The target is a DUF1330 domain-containing protein from Campylobacterales.

Target sequence: MEKYTVVIEGTFNDNKMQSEEFAQYSKRSNANGEAHGGIVKNKFMIEGNLTQSNTPHFVILIEFPSKDAAKKAFSSEEYLSIIYLRDIIFKDVKILLPK

Starting nanobody, numbered sequentially along the chain: QVQLVESGGGLVQAGGSLRLSCAVSGRTFSTDVYGWFRQAPGKEREFVATINAGSGRTLYADSVKGRFTISRDTAKNMVFLQMNSLKIEDTALYYCAVIFGFTDDPKYIDFFTNYWGQGTQVTVSS

Computed backbone of the complex, before any changes:
């Protein structure tokens, strides 16, 4: 089975990076991802964009044991239960499935 | 699965020494940056030291410079913290963790830090 990397990019709502909502979302989403075999490969705080298009605040790369495992992680009962926190903390977030 | 497991804590008199160990599994050790952090009761978790496992480059909090030394063994996937000249103020639960990115900025270090161990207690008595 081929390992599969999900690309997450997002932008915080004002003052939400240090918020309790983000701390709780991070803790629970990390535990949920680990329960599905997810391993953080890297995290980037984005300083700028060389092409003047929309720029996210951050990019996170998470590797899963398979594409199916990644899809299950983001549709699990636990993940669905914390989406309300995601909507509070992020102005925009994309969980991208590469080819 | 990524695991970081601390050991080597204990009770020690002020002025004494302890060596903490952090066993790492589930990572490509030589490409990571690892850190030691500590948390005393009722206080925020604070940064202690980091090491780039590949280059060996280190960074220390001002409060521990000259007394603590972070090191690693790339063959055994281990990180160490040698703590000398211990003070009562060093009493805390000590954690190791993986630090992502190129940041030593305290503002962003929590965002970039993952895979916290369970911690090992260090208690310094007078």
């Amino acid at each position: 089975m081929e390992k599969y990397t999900v690309v997450i990019e997002g932008t915080f709502n004002d003052n939400k990076m240090q918020s309790e909502e983000f701390a709780q979302y991070s803790k629970r989403s990390n535990a949920n991802g680990e329960a599905h075999g997810g391993i953080v490969k890297n995290k980037f705080m984005i300083e700028g964009n060389l092409t003047q298009s929309n720029t996210p605040h951050f990019v996170i790369l998470i590797e899963f044991p398979s594409k199916d495992a990644a899809k299950k992680a983001f549709s699990s009962e636990e993940y669905l239960s914390i989406i309300y926190l995601r909507d509070i903390i992020f102005k925009d977030v994309k969980i991208l499935l590469p080819k | 699965q990524v695991q970081l497991v601390e050991s080597g804590g204990g009770l020690v008199q002020a002025g004494g020494s302890l060596r903490l160990s952090c066993a790492v599994s589930g990572r490509t050790f030589s490409t990571d940056v690892y850190g030691w952090f500590r948390q005393a009761p009722g206080k925020e978790r604070e940064f202690v030291a980091t090491i780039n496992a590949g280059s060996g480059r280190t960074l220390y909090a001002d409060s521990v410079k000259g007394r603590f030394t972070i090191s690693r063994d790339t063959a055994k996937n281990m990180v160490f913290l040698q703590m000398n000249s211990l003070k009562i103020e060093d009493t805390a639960l000590y954690y190791c963790a993986v630090i992502f990115g190129f940041t030593d900025d305290p503002k962003y270090i929590d965002f970039f830090t993952n895979y916290w161990g369970q911690g090992t207690q260090v208690t310094v008595s007078s």

Every structure and binding effect here is a computed prediction, not a measurement.

## Mutant 1

With Asp110 to Ala and Asn114 to Asp in CDR3, predicted affinity goes up. Position 114 trades a hydrogen bond to target Lys43 for a salt bridge, and its backbone bonds to target Asn30. Ala110 grazes target Met17, Gln18 and Phe22, where aspartate had no steady contact. The pose also shifts: binder Arg45 pairs with target Glu20, while binder Arg27 and Tyr115 leave target Val40. Charge pairing plausibly helps, though neither substitution is isolated. This becomes the parent sequence.

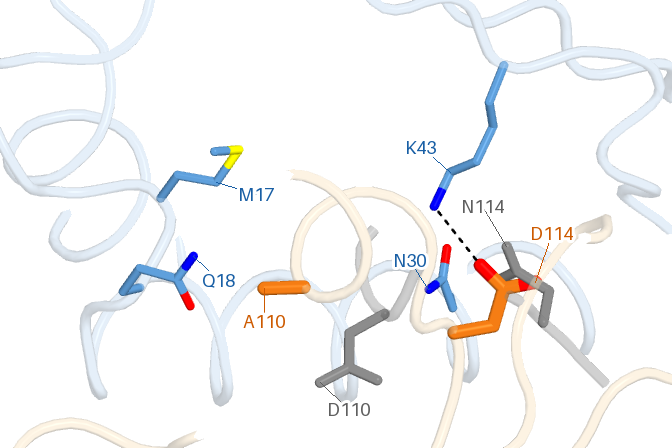
Asn114 to Asp and Asp110 to Ala near target Met17, Gln18, Asn30 and Lys43, with old side chains gray, new ones orange and target residues blue. In every panel, a dashed line is a polar contact in that particular model; the discussion ignores those that don't recur across predictions.

## Mutant 2

The Phe111 to Trp, Asp114 to Arg variant is predicted to lose much of its affinity, and has no reliable docked structure. In the parent, Phe111 fills a largely hydrophobic pocket of target Phe12, Met17, Lys43, Phe44, Met45, Phe58 and Ile60. Tryptophan may be too large, and arginine would put a positive charge beside target Lys43.

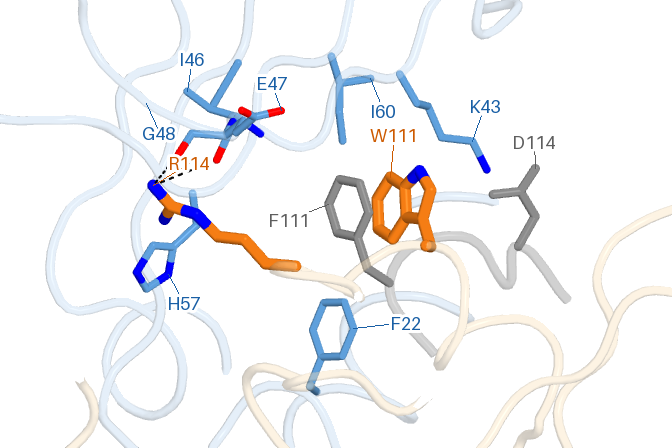
Phe111 to Trp and Asp114 to Arg, with target Phe22, Lys43, Glu47, His57 and Ile60.

## Mutant 3

Under Gly101 to Arg, Thr113 to Val and Tyr115 to Trp, all in CDR3, predicted affinity moves upward. Where glycine had no steady partner, Arg101 hydrogen-bonds to target Asn42 and the Lys43 backbone. Trp115 gives up tyrosine's hydrogen bonds but lays its broader ring against the target helix at Asn30, Ala31 and Glu34. Val113 loses a backbone bond to target Ser26 and only brushes Lys43. The new contacts apparently outweigh the losses, and all three substitutions join the parent sequence.

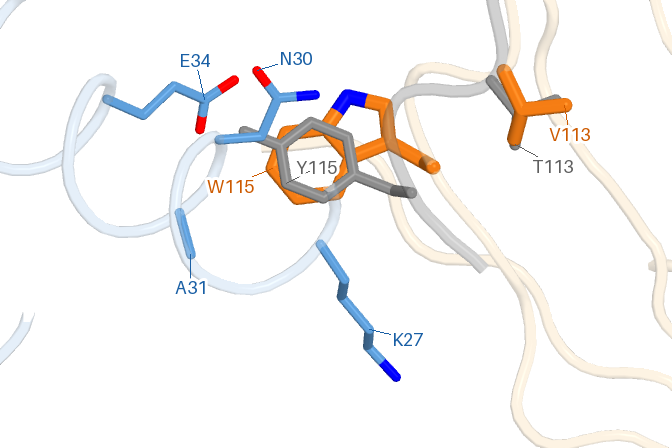
Tyr115 to Trp and Thr113 to Val, with target Lys27, Asn30, Ala31 and Glu34.

## Mutant 4

For Phe111 to Leu with Phe112 to Tyr, the prediction is a steep drop in affinity. Leu111 stays in the pocket but stops packing against target Lys43, Phe44 and Ile60, suggesting that it underfills the space. The more polar Tyr112 keeps target Lys43 but loses Met45.

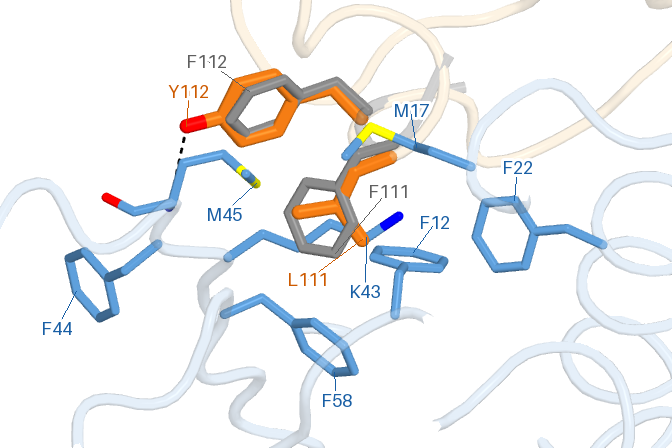
Phe111 to Leu and Phe112 to Tyr, with target Phe12, Met17, Lys43, Phe44, Met45 and Phe58.

## Mutant 5

The Val33 to Ala, Tyr108 to Val variant gains predicted affinity. Position 33, in CDR1, has no steady target contact either way, and Val108, in CDR3, keeps target Met45 but loses Met17. These local contacts do not explain the gain. Elsewhere, binder Gln1, Thr28 and Phe29 now engage target Glu34, so the smaller side chains may let the loops settle differently. Both enter the parent sequence.

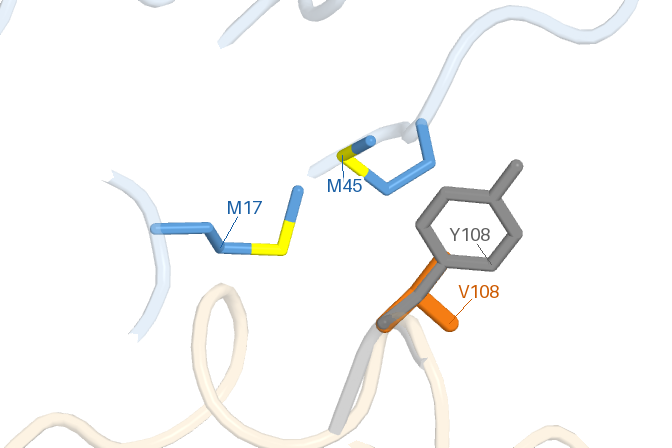
Tyr108 to Val, with target Met17 and Met45.

## Mutant 6

Under Arg101 to Val and Asp114 to His, modelled affinity falls sharply. Valine cannot supply arginine's side-chain hydrogen bonds and makes no steady contact. His114 picks up target Val40 and Glu34 but forfeits the Lys43 salt bridge, while binder Thr28 and Phe29 leave Glu34. The added contacts seem a poor substitute.

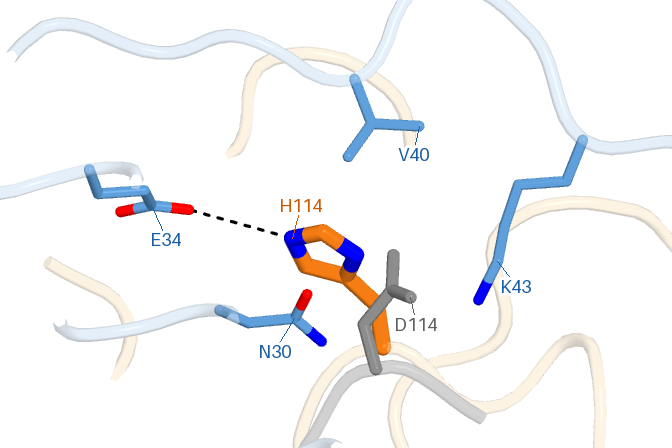
Asp114 to His, with target Asn30, Glu34, Val40 and Lys43.

## Mutant 7

With Thr28 to Tyr, Val113 to Ser and Trp115 to His, predicted affinity is far down. Position 28, in CDR1, loses its hydrogen bond to target Glu34, and position 113 its light contacts. His115 merely skims target Asn30 and Glu34, whereas tryptophan covered the helix from Lys27 to Glu34. Any of these losses could contribute.

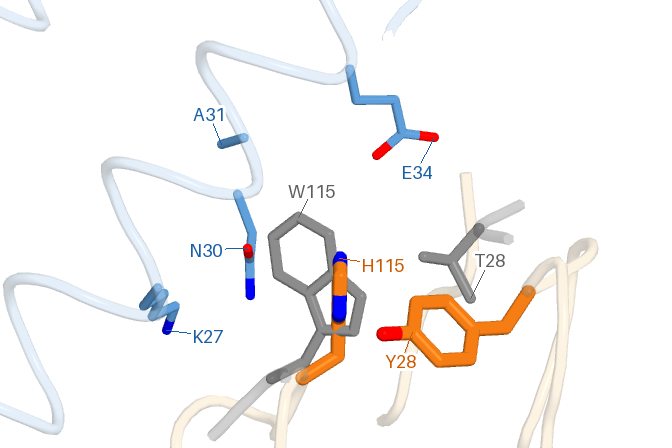
Trp115 to His and Thr28 to Tyr, with target Lys27, Asn30, Ala31 and Glu34.

## Mutant 8

The Pro106 to Glu, Phe111 to Tyr variant suffers a large predicted loss of affinity, with no dependable binding mode. Pro106 only grazes target Gln18 but may stiffen CDR3, and tyrosine would bring a hydroxyl into a mostly nonpolar pocket. Both explanations are tentative.

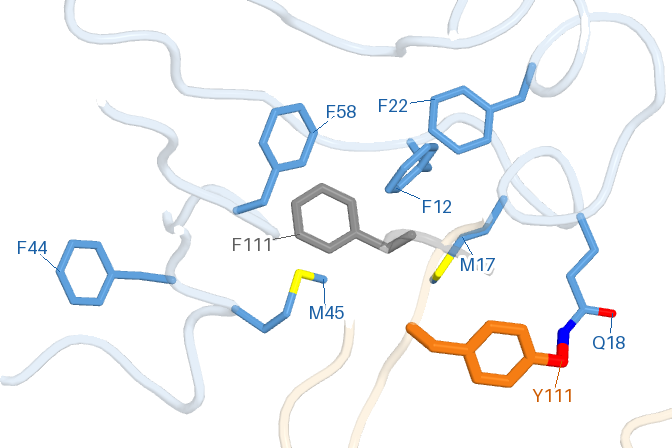
Phe111 to Tyr, with target Phe12, Met17, Phe22, Phe44, Met45 and Phe58.

## Mutant 9

Under Asp114 to Thr and Trp115 to Val, computed affinity moves far downward. Thr114 retains the backbone bond to target Asn30 but has no charge to offer Lys43. Val115, probably too short to reach the helix, makes no steady contact. CDR1 also lets go of target Glu34.

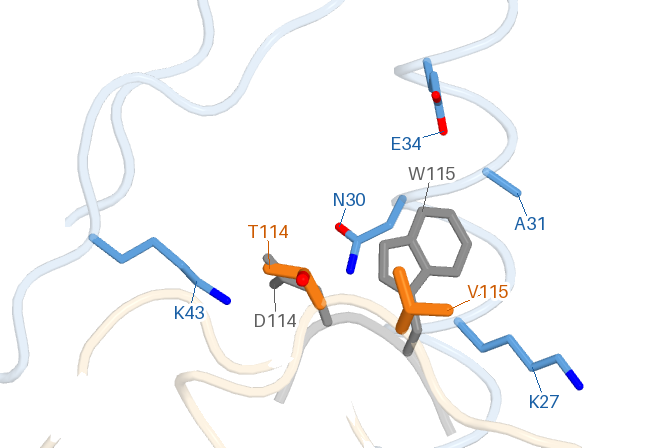
Asp114 to Thr and Trp115 to Val, with target Lys27, Asn30, Ala31, Glu34 and Lys43.

## Mutant 10

For Phe29 to Tyr with Asp114 to Tyr, the predicted affinity is down. Tyr29 keeps target Glu34 and Ile39 and hydrogen-bonds to the Val40 backbone, but stops packing against Asn30 and Val40. Tyr114 rests on target Val40 instead of pairing with Lys43, another exchange of charge for packing that appears not to pay.

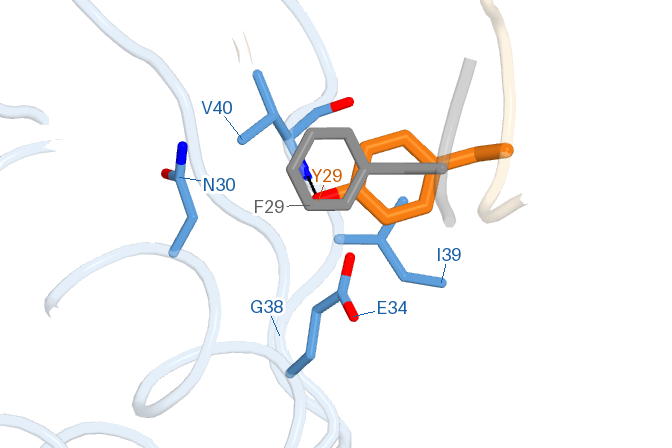
Phe29 to Tyr, with target Asn30, Glu34, Gly38, Ile39 and Val40.

## Mutant 11

The Phe100 to Trp, Ala110 to Pro variant loses predicted affinity. In CDR3, Trp100 adds target Lys41 to the strand contacts with Val40, Asn42 and Lys43, while Pro110 keeps target Met17 but drops Gln18. Binder Thr28 and Phe29 each lose a contact too, so the larger ring or stiffer backbone may disturb the neighbouring loop.

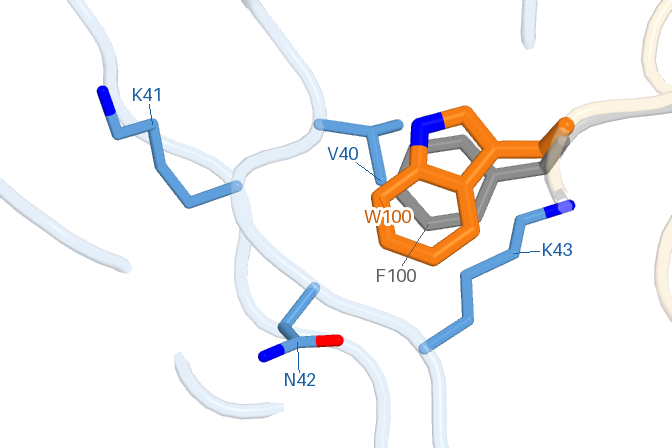
Phe100 to Trp, with target Val40, Lys41, Asn42 and Lys43.

## Mutant 12

Under Phe111 to Met and Val113 to Ala, predicted affinity declines steeply. Met111 reaches target Phe22 but stops packing against Lys43, Phe44 and Ile60, and Ala113 keeps only a light touch on target Ser26. As with leucine, hydrophobicity alone seems not to replace the flat ring at 111.

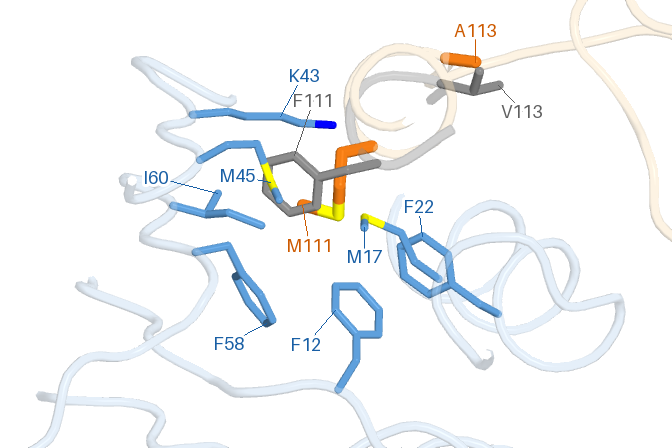
Phe111 to Met and Val113 to Ala, with target Phe12, Met17, Phe22, Lys43, Met45, Phe58 and Ile60.

## Mutant 13

With Val108 to Thr and Phe111 to Tyr, modelled affinity is lower. Thr108 still meets target Met45. Tyr111 preserves most pocket contacts and hydrogen-bonds to the target Phe44 backbone, but loses Ile60. Burying polar groups may cost more than that bond returns. Since tyrosine fits here, it alone does not account for the unreliable structure of mutant 8.

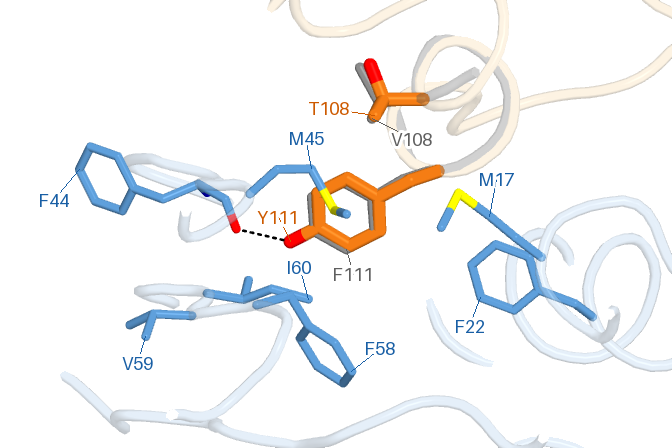
Phe111 to Tyr and Val108 to Thr, with target Met17, Phe22, Phe44, Met45, Phe58 and Ile60.

## Mutant 14

The Arg101 to Tyr, Val108 to Leu, Phe112 to Leu variant is expected to lose a great deal of affinity. Tyr101 only brushes target Lys43, without arginine's hydrogen bonds. Leu108 retains target Met45, but Leu112 loses it, and binder Phe29 leaves target Glu34 and Val40. A weaker hold on the target strand is a likely cause.

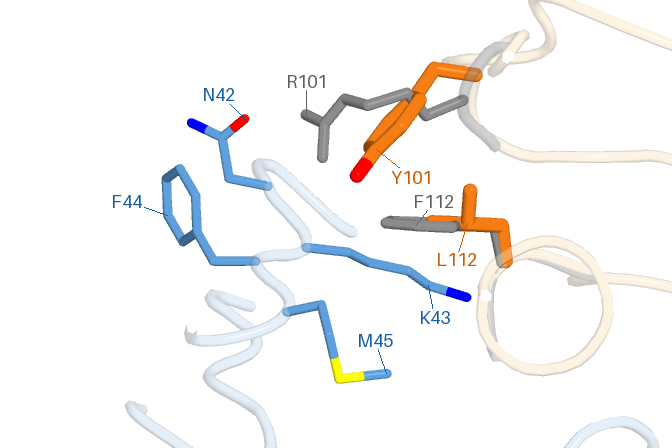
Arg101 to Tyr and Phe112 to Leu, with target Asn42, Lys43, Phe44 and Met45.

## Mutant 15

Under Thr28 to Leu, Phe29 to Leu and Phe111 to Ile, predicted affinity drops a long way. Leu28 has no hydroxyl for target Glu34, and Leu29 keeps only target Ile39. Ile111 gains target Phe22 but no longer packs against Met17, Lys43, Phe44 or Ile60. Both loops lose contacts, so the cost cannot be apportioned.

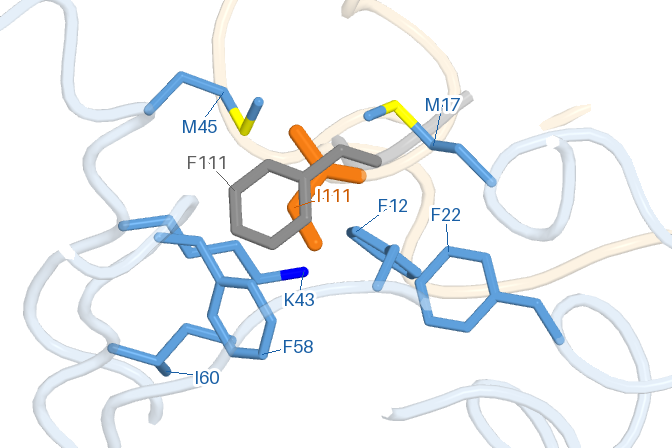
Phe111 to Ile, with target Phe12, Met17, Phe22, Lys43, Met45, Phe58 and Ile60.

## Mutant 16

For Phe29 to Met, Arg101 to Tyr and Phe111 to Ile, the computed affinity is much lower and the placement uncertain. Tyr101 and Ile111 each allowed a docked structure in earlier mutants. Combining them while removing the CDR1 ring may weaken too many anchors at once.

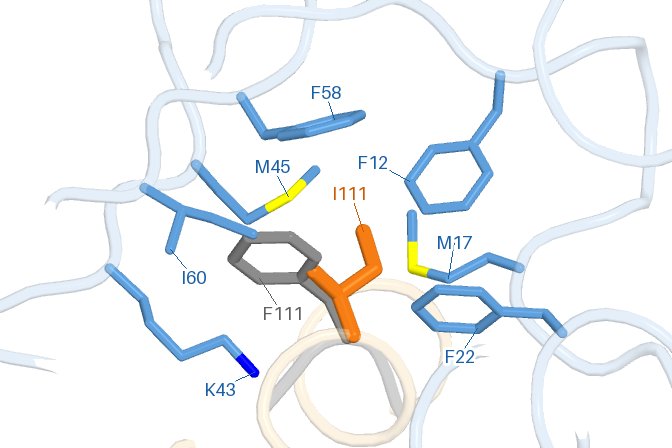
Phe111 to Ile, overlaid on the parent's pose, with target Phe12, Met17, Phe22, Lys43, Met45, Phe58 and Ile60.

## Mutant 17

The Lys107 to Met, Asp114 to Phe variant is predicted to lose affinity heavily. Met107, in CDR3, swaps a light touch on target Met17 for a backbone bond to Gln18. Phe114 leans on target Val40 and abandons the salt bridge, while binder Thr28 and Trp115 lose target Glu34. This again suggests that 114 needs its charge.

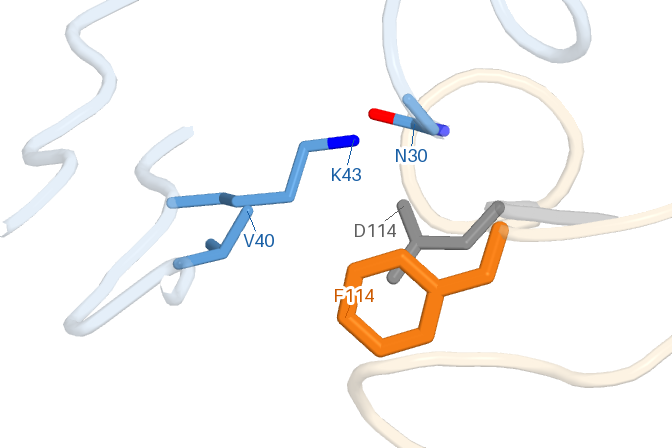
Asp114 to Phe, with target Asn30, Val40 and Lys43.

## Mutant 18

Under Phe111 to Ile and Asp114 to Met, expected affinity moves sharply downward. Ile111 again makes fewer pocket contacts. Met114 packs against target Val40 and Lys43 but cannot pair with the lysine's charge, and binder Gln1, Thr28 and Phe29 all release target Glu34.

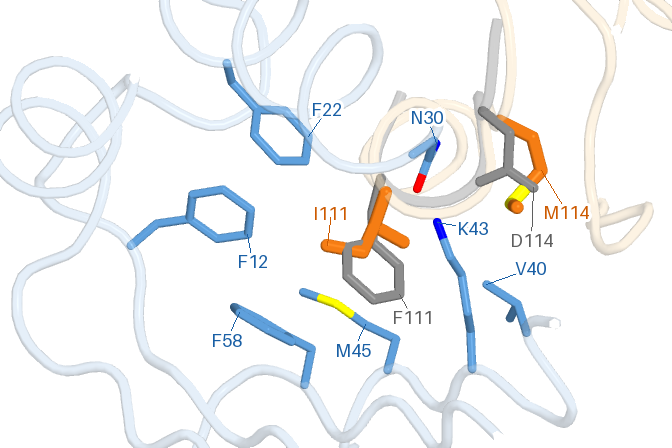
Phe111 to Ile and Asp114 to Met, with target Phe12, Phe22, Asn30, Val40, Lys43, Met45 and Phe58.

## What the predictions favor

The best design is mutant 5, which ranks far above the start and has a confidently predicted interface. It carries Val33 to Ala, Gly101 to Arg, Tyr108 to Val, Asp110 to Ala, Thr113 to Val, Asn114 to Asp and Tyr115 to Trp.

Final sequence: QVQLVESGGGLVQAGGSLRLSCAVSGRTFSTDAYGWFRQAPGKEREFVATINAGSGRTLYADSVKGRFTISRDTAKNMVFLQMNSLKIEDTALYYCAVIFRFTDDPKVIAFFVDWWGQGTQVTVSS

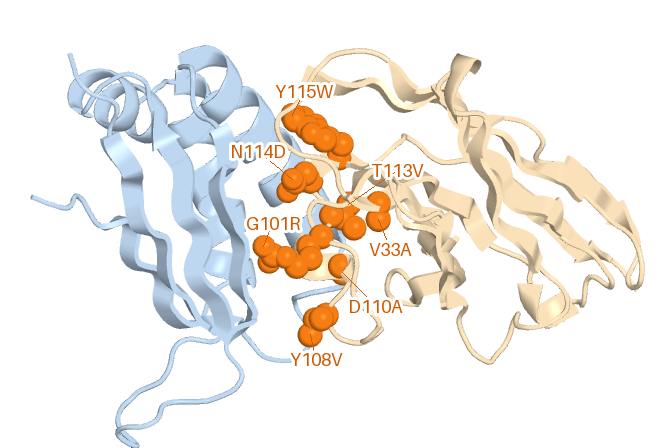
The final complex, target pale blue and binder pale orange, with side chains that differ from the start as orange spheres.

Substitutions were always combined, so each preference is an inference. The predictions favor phenylalanine at binder 111, in the pocket around target Phe12, Met45 and Phe58, and aspartate at 114 opposite target Lys43. Every mutant that replaced either fared worse.

Along the target strand, they favor Arg101 as a hydrogen-bond donor, Phe100 and Phe112 for packing, and a small nonpolar residue at 108 beside target Met45. On the helix, they favor the broad ring of Trp115, with Thr28 and Phe29 holding target Glu34. Binder framework Arg45 adds a salt bridge to target Glu20, though it was never varied.

They disfavor aliphatic, larger or hydroxylated side chains at 111, neutral or positive ones at 114, smaller ones at 115, and changes that pull CDR1 away from target Glu34.